# Nanobody substitutions against a Geomonas DUF4160 protein

The target is a DUF4160 domain-containing protein from Geomonas, possibly just one domain of it. Its site combines strand residues with loops, including the amino terminus.

Target sequence: MPIISMFFGVIVYMFSHEEKGPSPPHVHAAYGDDYAIFSIQDGVLLEGKLPENKQILVQAWIEIHKEDLQADWCLAVSGQTPLPIKPLD

Starting nanobody: QVQLVESGGGLVQTGGSLRLSCAASGRTDHIEVMGWFRQAPGKEREFVSSIRMINGRTFYANSVKGRFTISRDNAKNTVYLQMNSLKAEDTAVYYCAADTKWLKDLRLEEKYSYWGQGTQVTVSS

Co-folded model of the target and the binder:
């Protein structure tokens, strides 16, 4: 399970072998029993939900690291393991 | 696209212990959840335990809480079920199950897409 960052109790992850599908480039986020999917391109919540304060943190983190996330997405689509990205601190 | 193979079933006396293993192969990095279900003769299959692969959070049926422990080894793509203080009521075929989507209700067998062939556990007095 490729974890790419962890901060404030949130785990952000991306699958290594992404298949072609309808979904835009995205990350998965888990916080306790809460789960969400966010767009890399604009940080929009695509699926699920997190507590509002955690959701804001993930969206800010995505904007900060957008270029690294886009590179990780290219790795994932090519069947490679996405690289870790600096957490919010 | 995910194959599951159980092992570790067998015959054990009441009060004894047994450890089941479930090895996953194929697209294992997409597995969000793995779990165990069991079916006793003449009964419907029932939830035993599950674990979220991303964070290790565990869930148990009330009938096994405190006696069974689910664990994972992500490097081996394997989950284990440590069964202690076994009772006659624990006699069943134990099935490993997995899914590649985040399941809201991990207790519902119909939500799991991948299943092993099962391993027999028999608890005798």
């Amino acid at each position: 399970m490729p974890i790419i960052s962890m901060f404030f109790g949130v785990i952000v992850y991306m699958f290594s072998h992404e298949e072609k599908g309808p979904s835009p480039p995205h990350v998965h986020a888990a916080y306790g029993d809460d789960y969400a999917i966010f767009s890399i391109q604009d940080g929009v919540l695509l699926e699920g939900k997190l507590p509002e304060n955690k959701q804001i943190l993930v969206q800010a983190w995505i904007e900060i690291h957008k270029e690294d996330l886009q590179a990780d997405w290219c790795l994932a689509v090519s069947g490679q393991t996405p690289l870790p990205i600096k957490p919010l601190d | 696209q995910v194959q599951l193979v159980e092992s570790g079933g067998g015959l054990v006396q009441t009060g004894g212990s047994l450890r089941l293993s479930c090895a996953a192969s194929g697209r294992t990095d997409h597995i969000e959840v793995m779990g165990w279900f069991r079916q006793a003769p003449g009964k419907e299959r029932e939830f035993v335990s599950s674990i979220r692969m991303i964070n290790g959070r565990t869930f148990y049926a009330n009938s096994v809480k405190g006696r069974f422990t689910i664990s994972r080894d992500n490097a081996k793509n394997t989950v284990y079920l440590q069964m202690n203080s076994l009772k006659a009521e624990d006699t069943a075929v134990y099935y490993c199950a997995a899914d590649t989507k985040w399941l809201k209700d991990l207790r519902l067998e119909e939500k799991y897409s991948y299943w092993g062939q099962g391993t027999q556990v028999t608890v005798s007095s």

Structures and effects on binding all come from computation, not measurement. Numbering is sequential along each chain, not by antibody convention. Each candidate modifies the incumbent, the best design so far. Substituted residues belong to the nanobody, and the residues they touch belong to the target.

## Candidate 1

Q: Met53 in CDR2 grazes target Met1, while Trp102 in CDR3 packs against Ala30, Asp33 and Tyr35. What follows from methionine 53 to tyrosine with tryptophan 102 to valine?

A: The pair is predicted to weaken binding greatly. No reliable pose emerges. Losing the large indole ring may contribute, but the two effects cannot be separated.

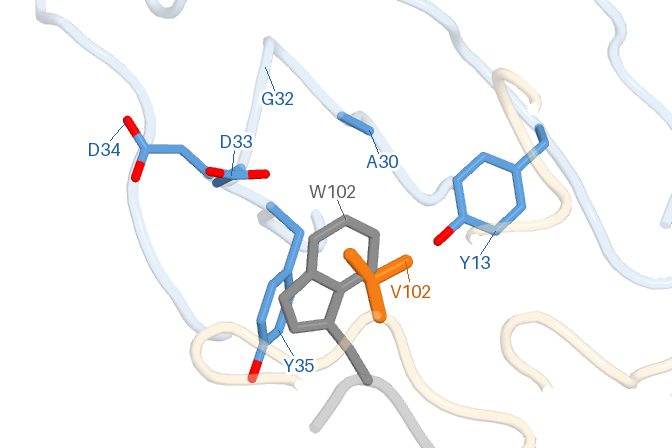
Tryptophan 102 to valine near Ala30, Asp33 and Tyr35, with the old side chain gray, the new orange and target residues blue. Each close-up shows one of several predicted models, with close polar atoms joined by dashes; some don't hold up in repeat predictions, and the text doesn't count them.

## Candidate 2

Q: Ile31 in CDR1 only brushes target Met1. What does isoleucine 31 to valine do?

A: Predicted binding is essentially unchanged, so the incumbent stays. Valine makes the same faint contact, suggesting the lost carbon contributes little.

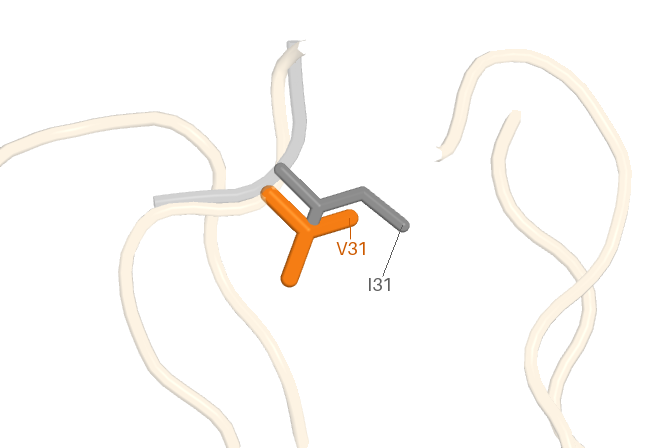
Isoleucine 31 to valine, with no target residue close enough to draw.

## Candidate 3

Q: Trp102 rests on target Ala30, Asp33 and Tyr35. How does tryptophan 102 to phenylalanine fare?

A: The predicted effect is negative. Phenylalanine keeps Asp33 and Tyr35 and adds Asp34, but loses Ala30, while nanobody Arg52 now packs against Asp33. The smaller ring probably covers this patch less well.

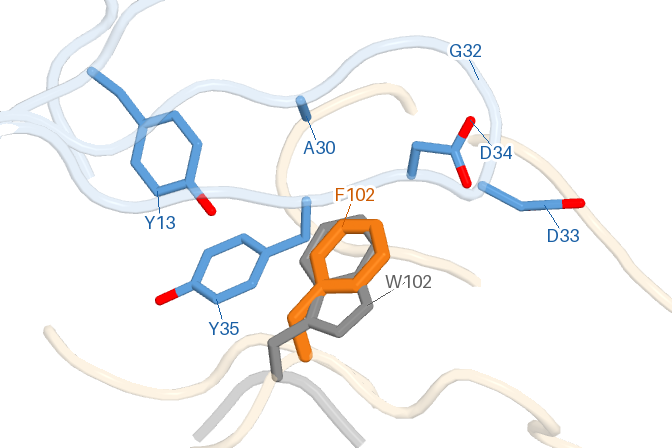
Tryptophan 102 to phenylalanine beside target Ala30, Asp33, Asp34 and Tyr35.

## Candidate 4

Q: Arg52 in CDR2 lightly touches target Asp33. What comes of arginine 52 to lysine?

A: It is predicted to weaken binding, and the pose becomes uncertain. Charge is preserved, so arginine's reach or flat guanidinium group may matter, although its faint contact explains little.

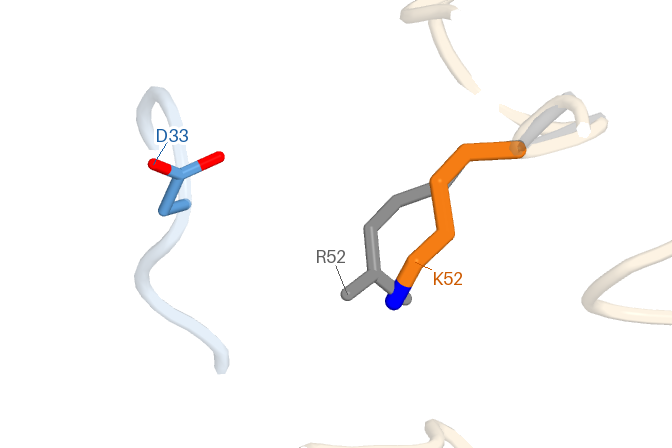
Arginine 52 to lysine near target Asp33.

## Candidate 5

Q: Arg27 in CDR1 hydrogen-bonds to the target's His17 backbone and forms a salt bridge with Glu19; Arg52 skims Asp33. What about arginine 27 to serine with arginine 52 to valine?

A: The predicted effect is strongly negative, with no dependable pose. Both substitutions remove positive charge near acidic target residues, and either could be responsible.

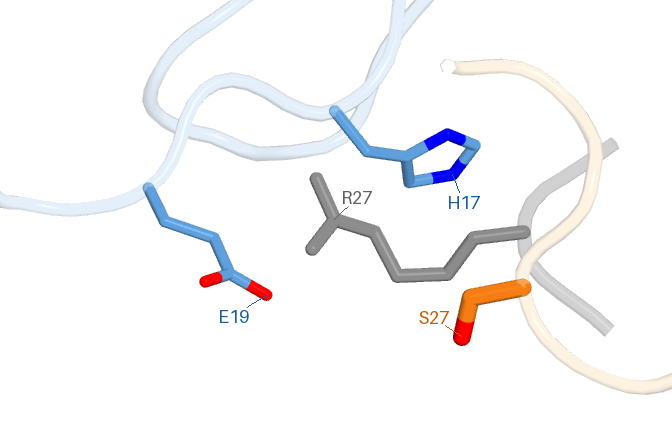
Arginine 27 to serine near target His17 and Glu19.

## Candidate 6

Q: In CDR1, Asp29 hydrogen-bonds to target Ser16, and His30 packs against Phe15 and hydrogen-bonds to the His17 backbone. How do aspartate 29 to methionine and histidine 30 to leucine perform together?

A: They are predicted to weaken binding. Leu30 retains Phe15, while Met29 merely grazes Met1 and Phe15. Both hydrogen bonds disappear, a plausible cost of nonpolar replacements.

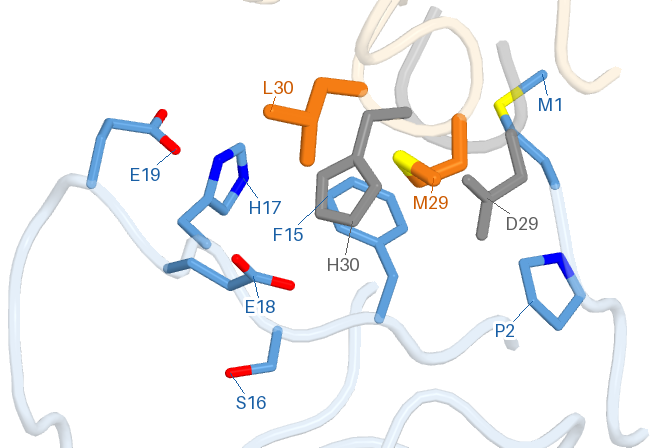
Aspartate 29 to methionine and histidine 30 to leucine near target Met1, Phe15, Ser16 and His17.

## Candidate 7

Q: Arg27 engages target His17 and Glu19. Glu32 in CDR1 hydrogen-bonds to Tyr13 and lies against Tyr13 and Phe15. What results from arginine 27 to tryptophan with glutamate 32 to alanine?

A: The predicted effect is negative, and the nanobody cannot be placed confidently. Alanine cannot supply the side-chain hydrogen bond, nor tryptophan the salt bridge; either loss might matter.

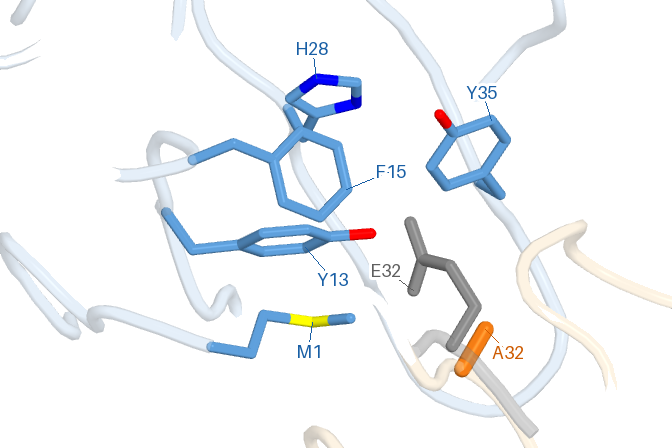
Glutamate 32 to alanine beside target Tyr13 and Phe15.

## Candidate 8

Q: Ile54 in CDR2 nestles among target Met1, Ile3, Ile11 and Tyr13. What happens with isoleucine 54 to tyrosine?

A: This is predicted to weaken binding sharply, leaving no trustworthy pose. A bulky ring with a hydroxyl probably fits poorly in this hydrophobic patch.

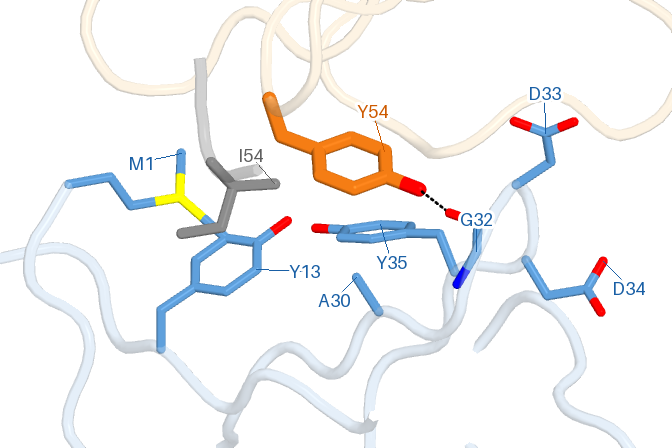
Isoleucine 54 to tyrosine near target Met1, Tyr13 and Ala30.

## Candidate 9

Q: With Ile54 touching those same four target residues, what does isoleucine 54 to valine do?

A: The predicted effect is neutral, and the incumbent remains. Valine keeps Met1 and Tyr13 but loses Ile3 and Ile11. The patch seems to tolerate slight shrinkage better than added bulk.

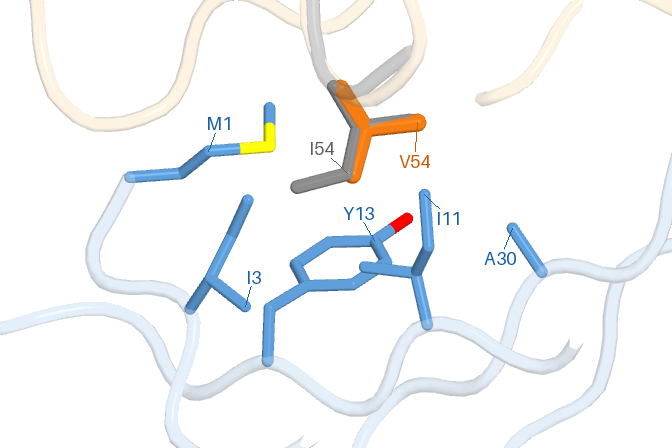
Isoleucine 54 to valine among target Met1, Ile3, Ile11 and Tyr13.

## Candidate 10

Q: Ile31 has only glancing contact with target Met1. How does isoleucine 31 to leucine compare?

A: Predicted binding holds steady, leaving the incumbent in place. Leucine also just brushes Met1, so branching appears unimportant here.

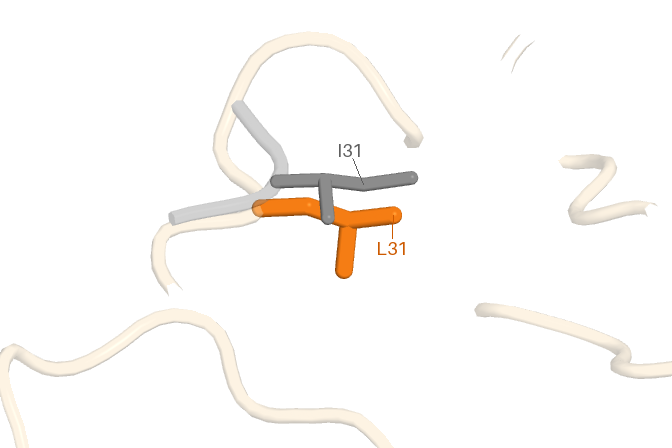
Isoleucine 31 to leucine, with no target residue near enough to show.

## Candidate 11

Q: Trp102 covers target Ala30, Asp33 and Tyr35. What follows from tryptophan 102 to tyrosine?

A: Tyrosine is predicted to weaken binding, and its pose is unresolved. Together with phenylalanine's result, this suggests the patch prefers indole's broader surface.

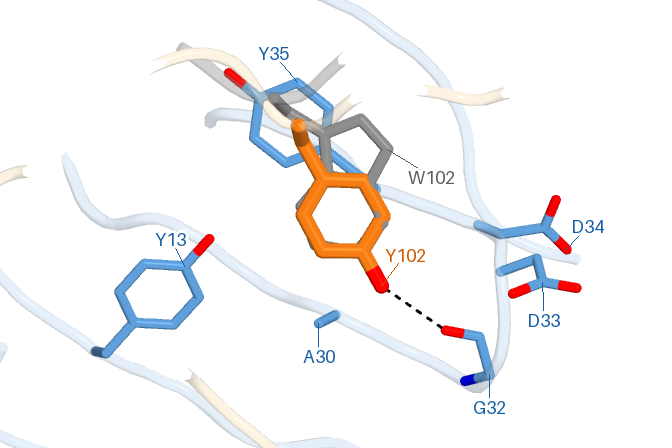
Tryptophan 102 to tyrosine beside target Ala30, Asp33 and Tyr35.

## Candidate 12

Q: Asn55 in CDR2 hydrogen-bonds to the backbone of target Gly32. What comes of asparagine 55 to threonine?

A: The predicted effect is negligible, so threonine is not carried forward. It packs against Ile11 instead, while nanobody Ile54 exchanges Met1 and Ile11 for Pro2. The new packing may offset the lost contacts.

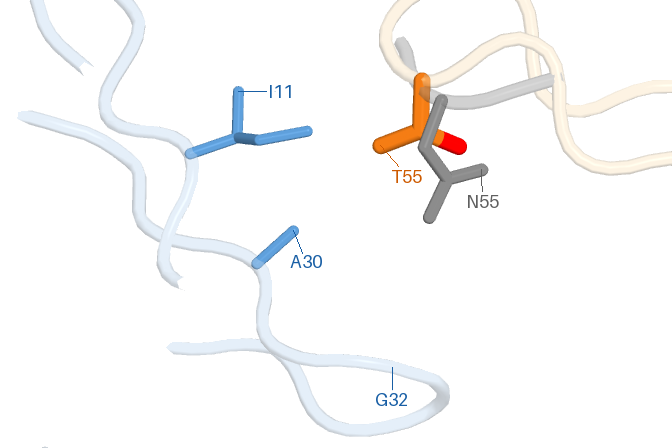
Asparagine 55 to threonine near target Ile11, Ala30 and Gly32.

## Candidate 13

Q: Glu32 hydrogen-bonds to target Tyr13 and packs against Tyr13 and Phe15. How does glutamate 32 to glutamine fare?

A: It is predicted to strengthen binding and becomes the incumbent. Glutamine keeps the Tyr13 hydrogen bond and packs against Met1 and Phe15. A neutral amide is probably easier to bury here than a carboxylate.

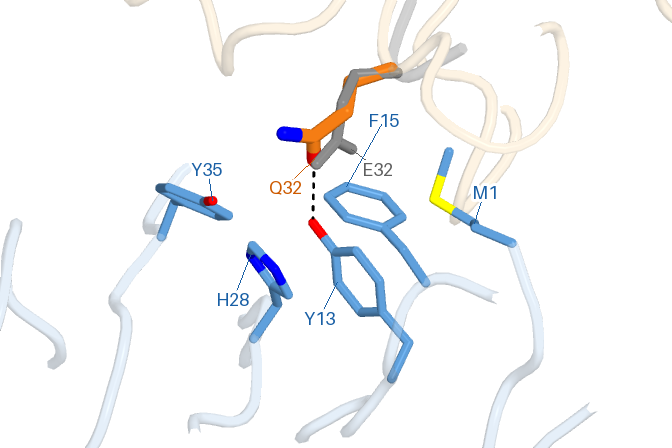
Glutamate 32 to glutamine beside target Met1, Tyr13 and Phe15.

## Candidate 14

Q: Ile31 grazes target Met1. Arg57 in CDR2 lies against Gly32 and Asp33, forming a salt bridge with the latter. What about isoleucine 31 to valine with arginine 57 to leucine?

A: The predicted effect is positive, and both substitutions enter the incumbent. Val31 still grazes Met1; Leu57 packs against Asp33 without a salt bridge. Valine alone was neutral earlier, making leucine the likelier cause. Perhaps it frees Asp33 for nanobody Arg52, which forms a salt bridge with it in this model.

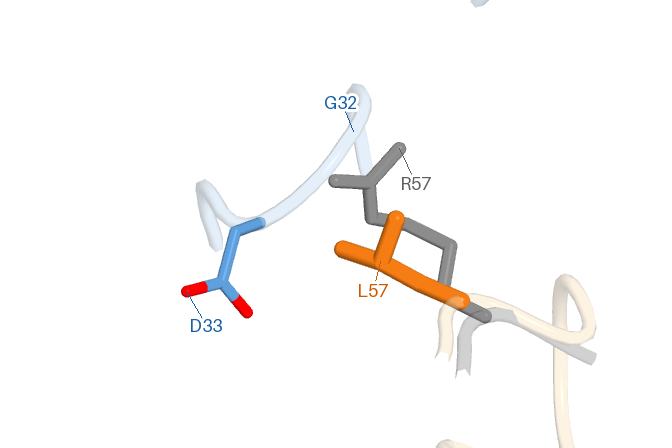
Arginine 57 to leucine near target Gly32 and Asp33.

## Candidate 15

Q: Asp29 now only skims target Met1, Phe15 and Ser16, while Trp102 still covers Ala30, Asp33 and Tyr35. What results from aspartate 29 to serine with tryptophan 102 to phenylalanine?

A: The combination is predicted to weaken binding. Serine keeps the same light contacts, and phenylalanine again trades Ala30 for Asp34. Phenylalanine's earlier result alone makes it the probable cause.

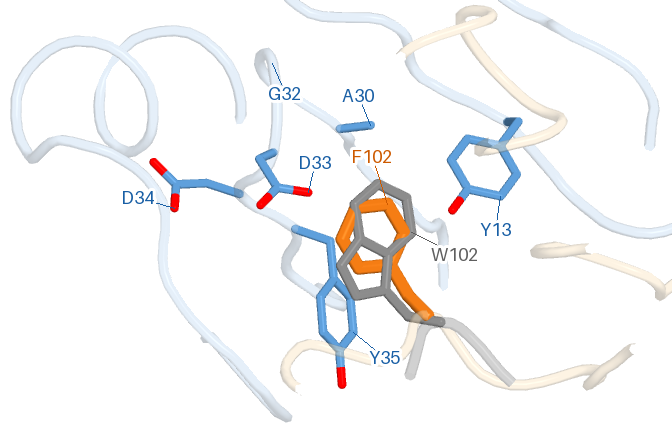
Tryptophan 102 to phenylalanine near target Ala30, Asp33, Asp34 and Tyr35.

## Candidate 16

Q: Arg27 now lacks a consistent target contact. Gln32 packs against Met1 and Phe15 and hydrogen-bonds to Tyr13. How do arginine 27 to histidine and glutamine 32 to tyrosine perform together?

A: The predicted effect is strongly negative, with no credible pose. Tyrosine may crowd the space glutamine occupies, though histidine's share is unknown.

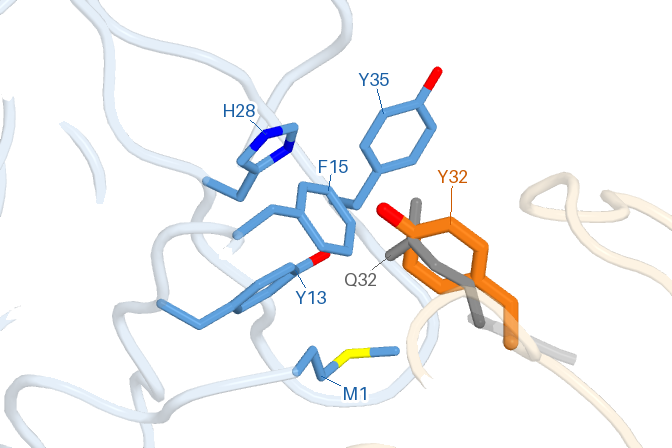
Glutamine 32 to tyrosine beside target Met1, Tyr13 and Phe15.

## What this target wants

Candidate 14 is best overall, carrying Val31, Gln32 and Leu57. It is predicted to bind far more strongly than the start, with a confidently modelled interface.

Final nanobody: QVQLVESGGGLVQTGGSLRLSCAASGRTDHVQVMGWFRQAPGKEREFVSSIRMINGLTFYANSVKGRFTISRDNAKNTVYLQMNSLKAEDTAVYYCAADTKWLKDLRLEEKYSYWGQGTQVTVSS

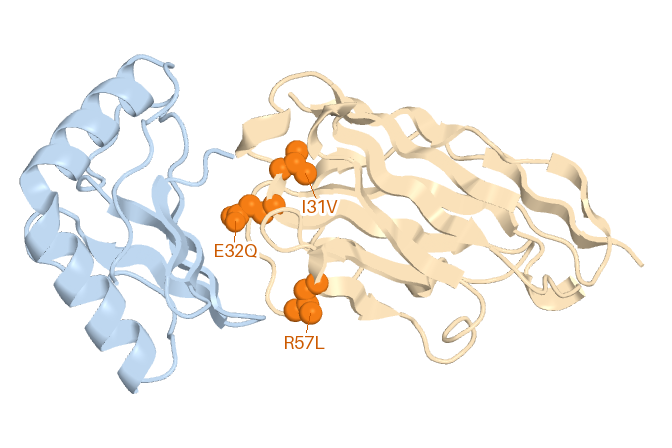
The final complex, with target pale blue, nanobody pale orange and side chains differing from the start as orange spheres.

The predictions favor tryptophan at nanobody position 102, over target Ala30, Asp33 and Tyr35, and a compact aliphatic residue at 54, against the patch around Met1 and Tyr13. At 32 they favor a neutral amide that hydrogen-bonds to Tyr13. Target Asp33 appears best served by a salt bridge from nanobody Arg52, with Leu57 and Phe59 packing alongside.

Nanobody His30 adds packing against target Phe15 and, in the final model, a hydrogen bond to the Ser16 backbone. Position 55 accepts asparagine or threonine, and 31 accepts isoleucine, valine or leucine. The predictions discourage single rings at 102, tyrosine at 54, lysine at 52, and making 29 and 30 nonpolar together.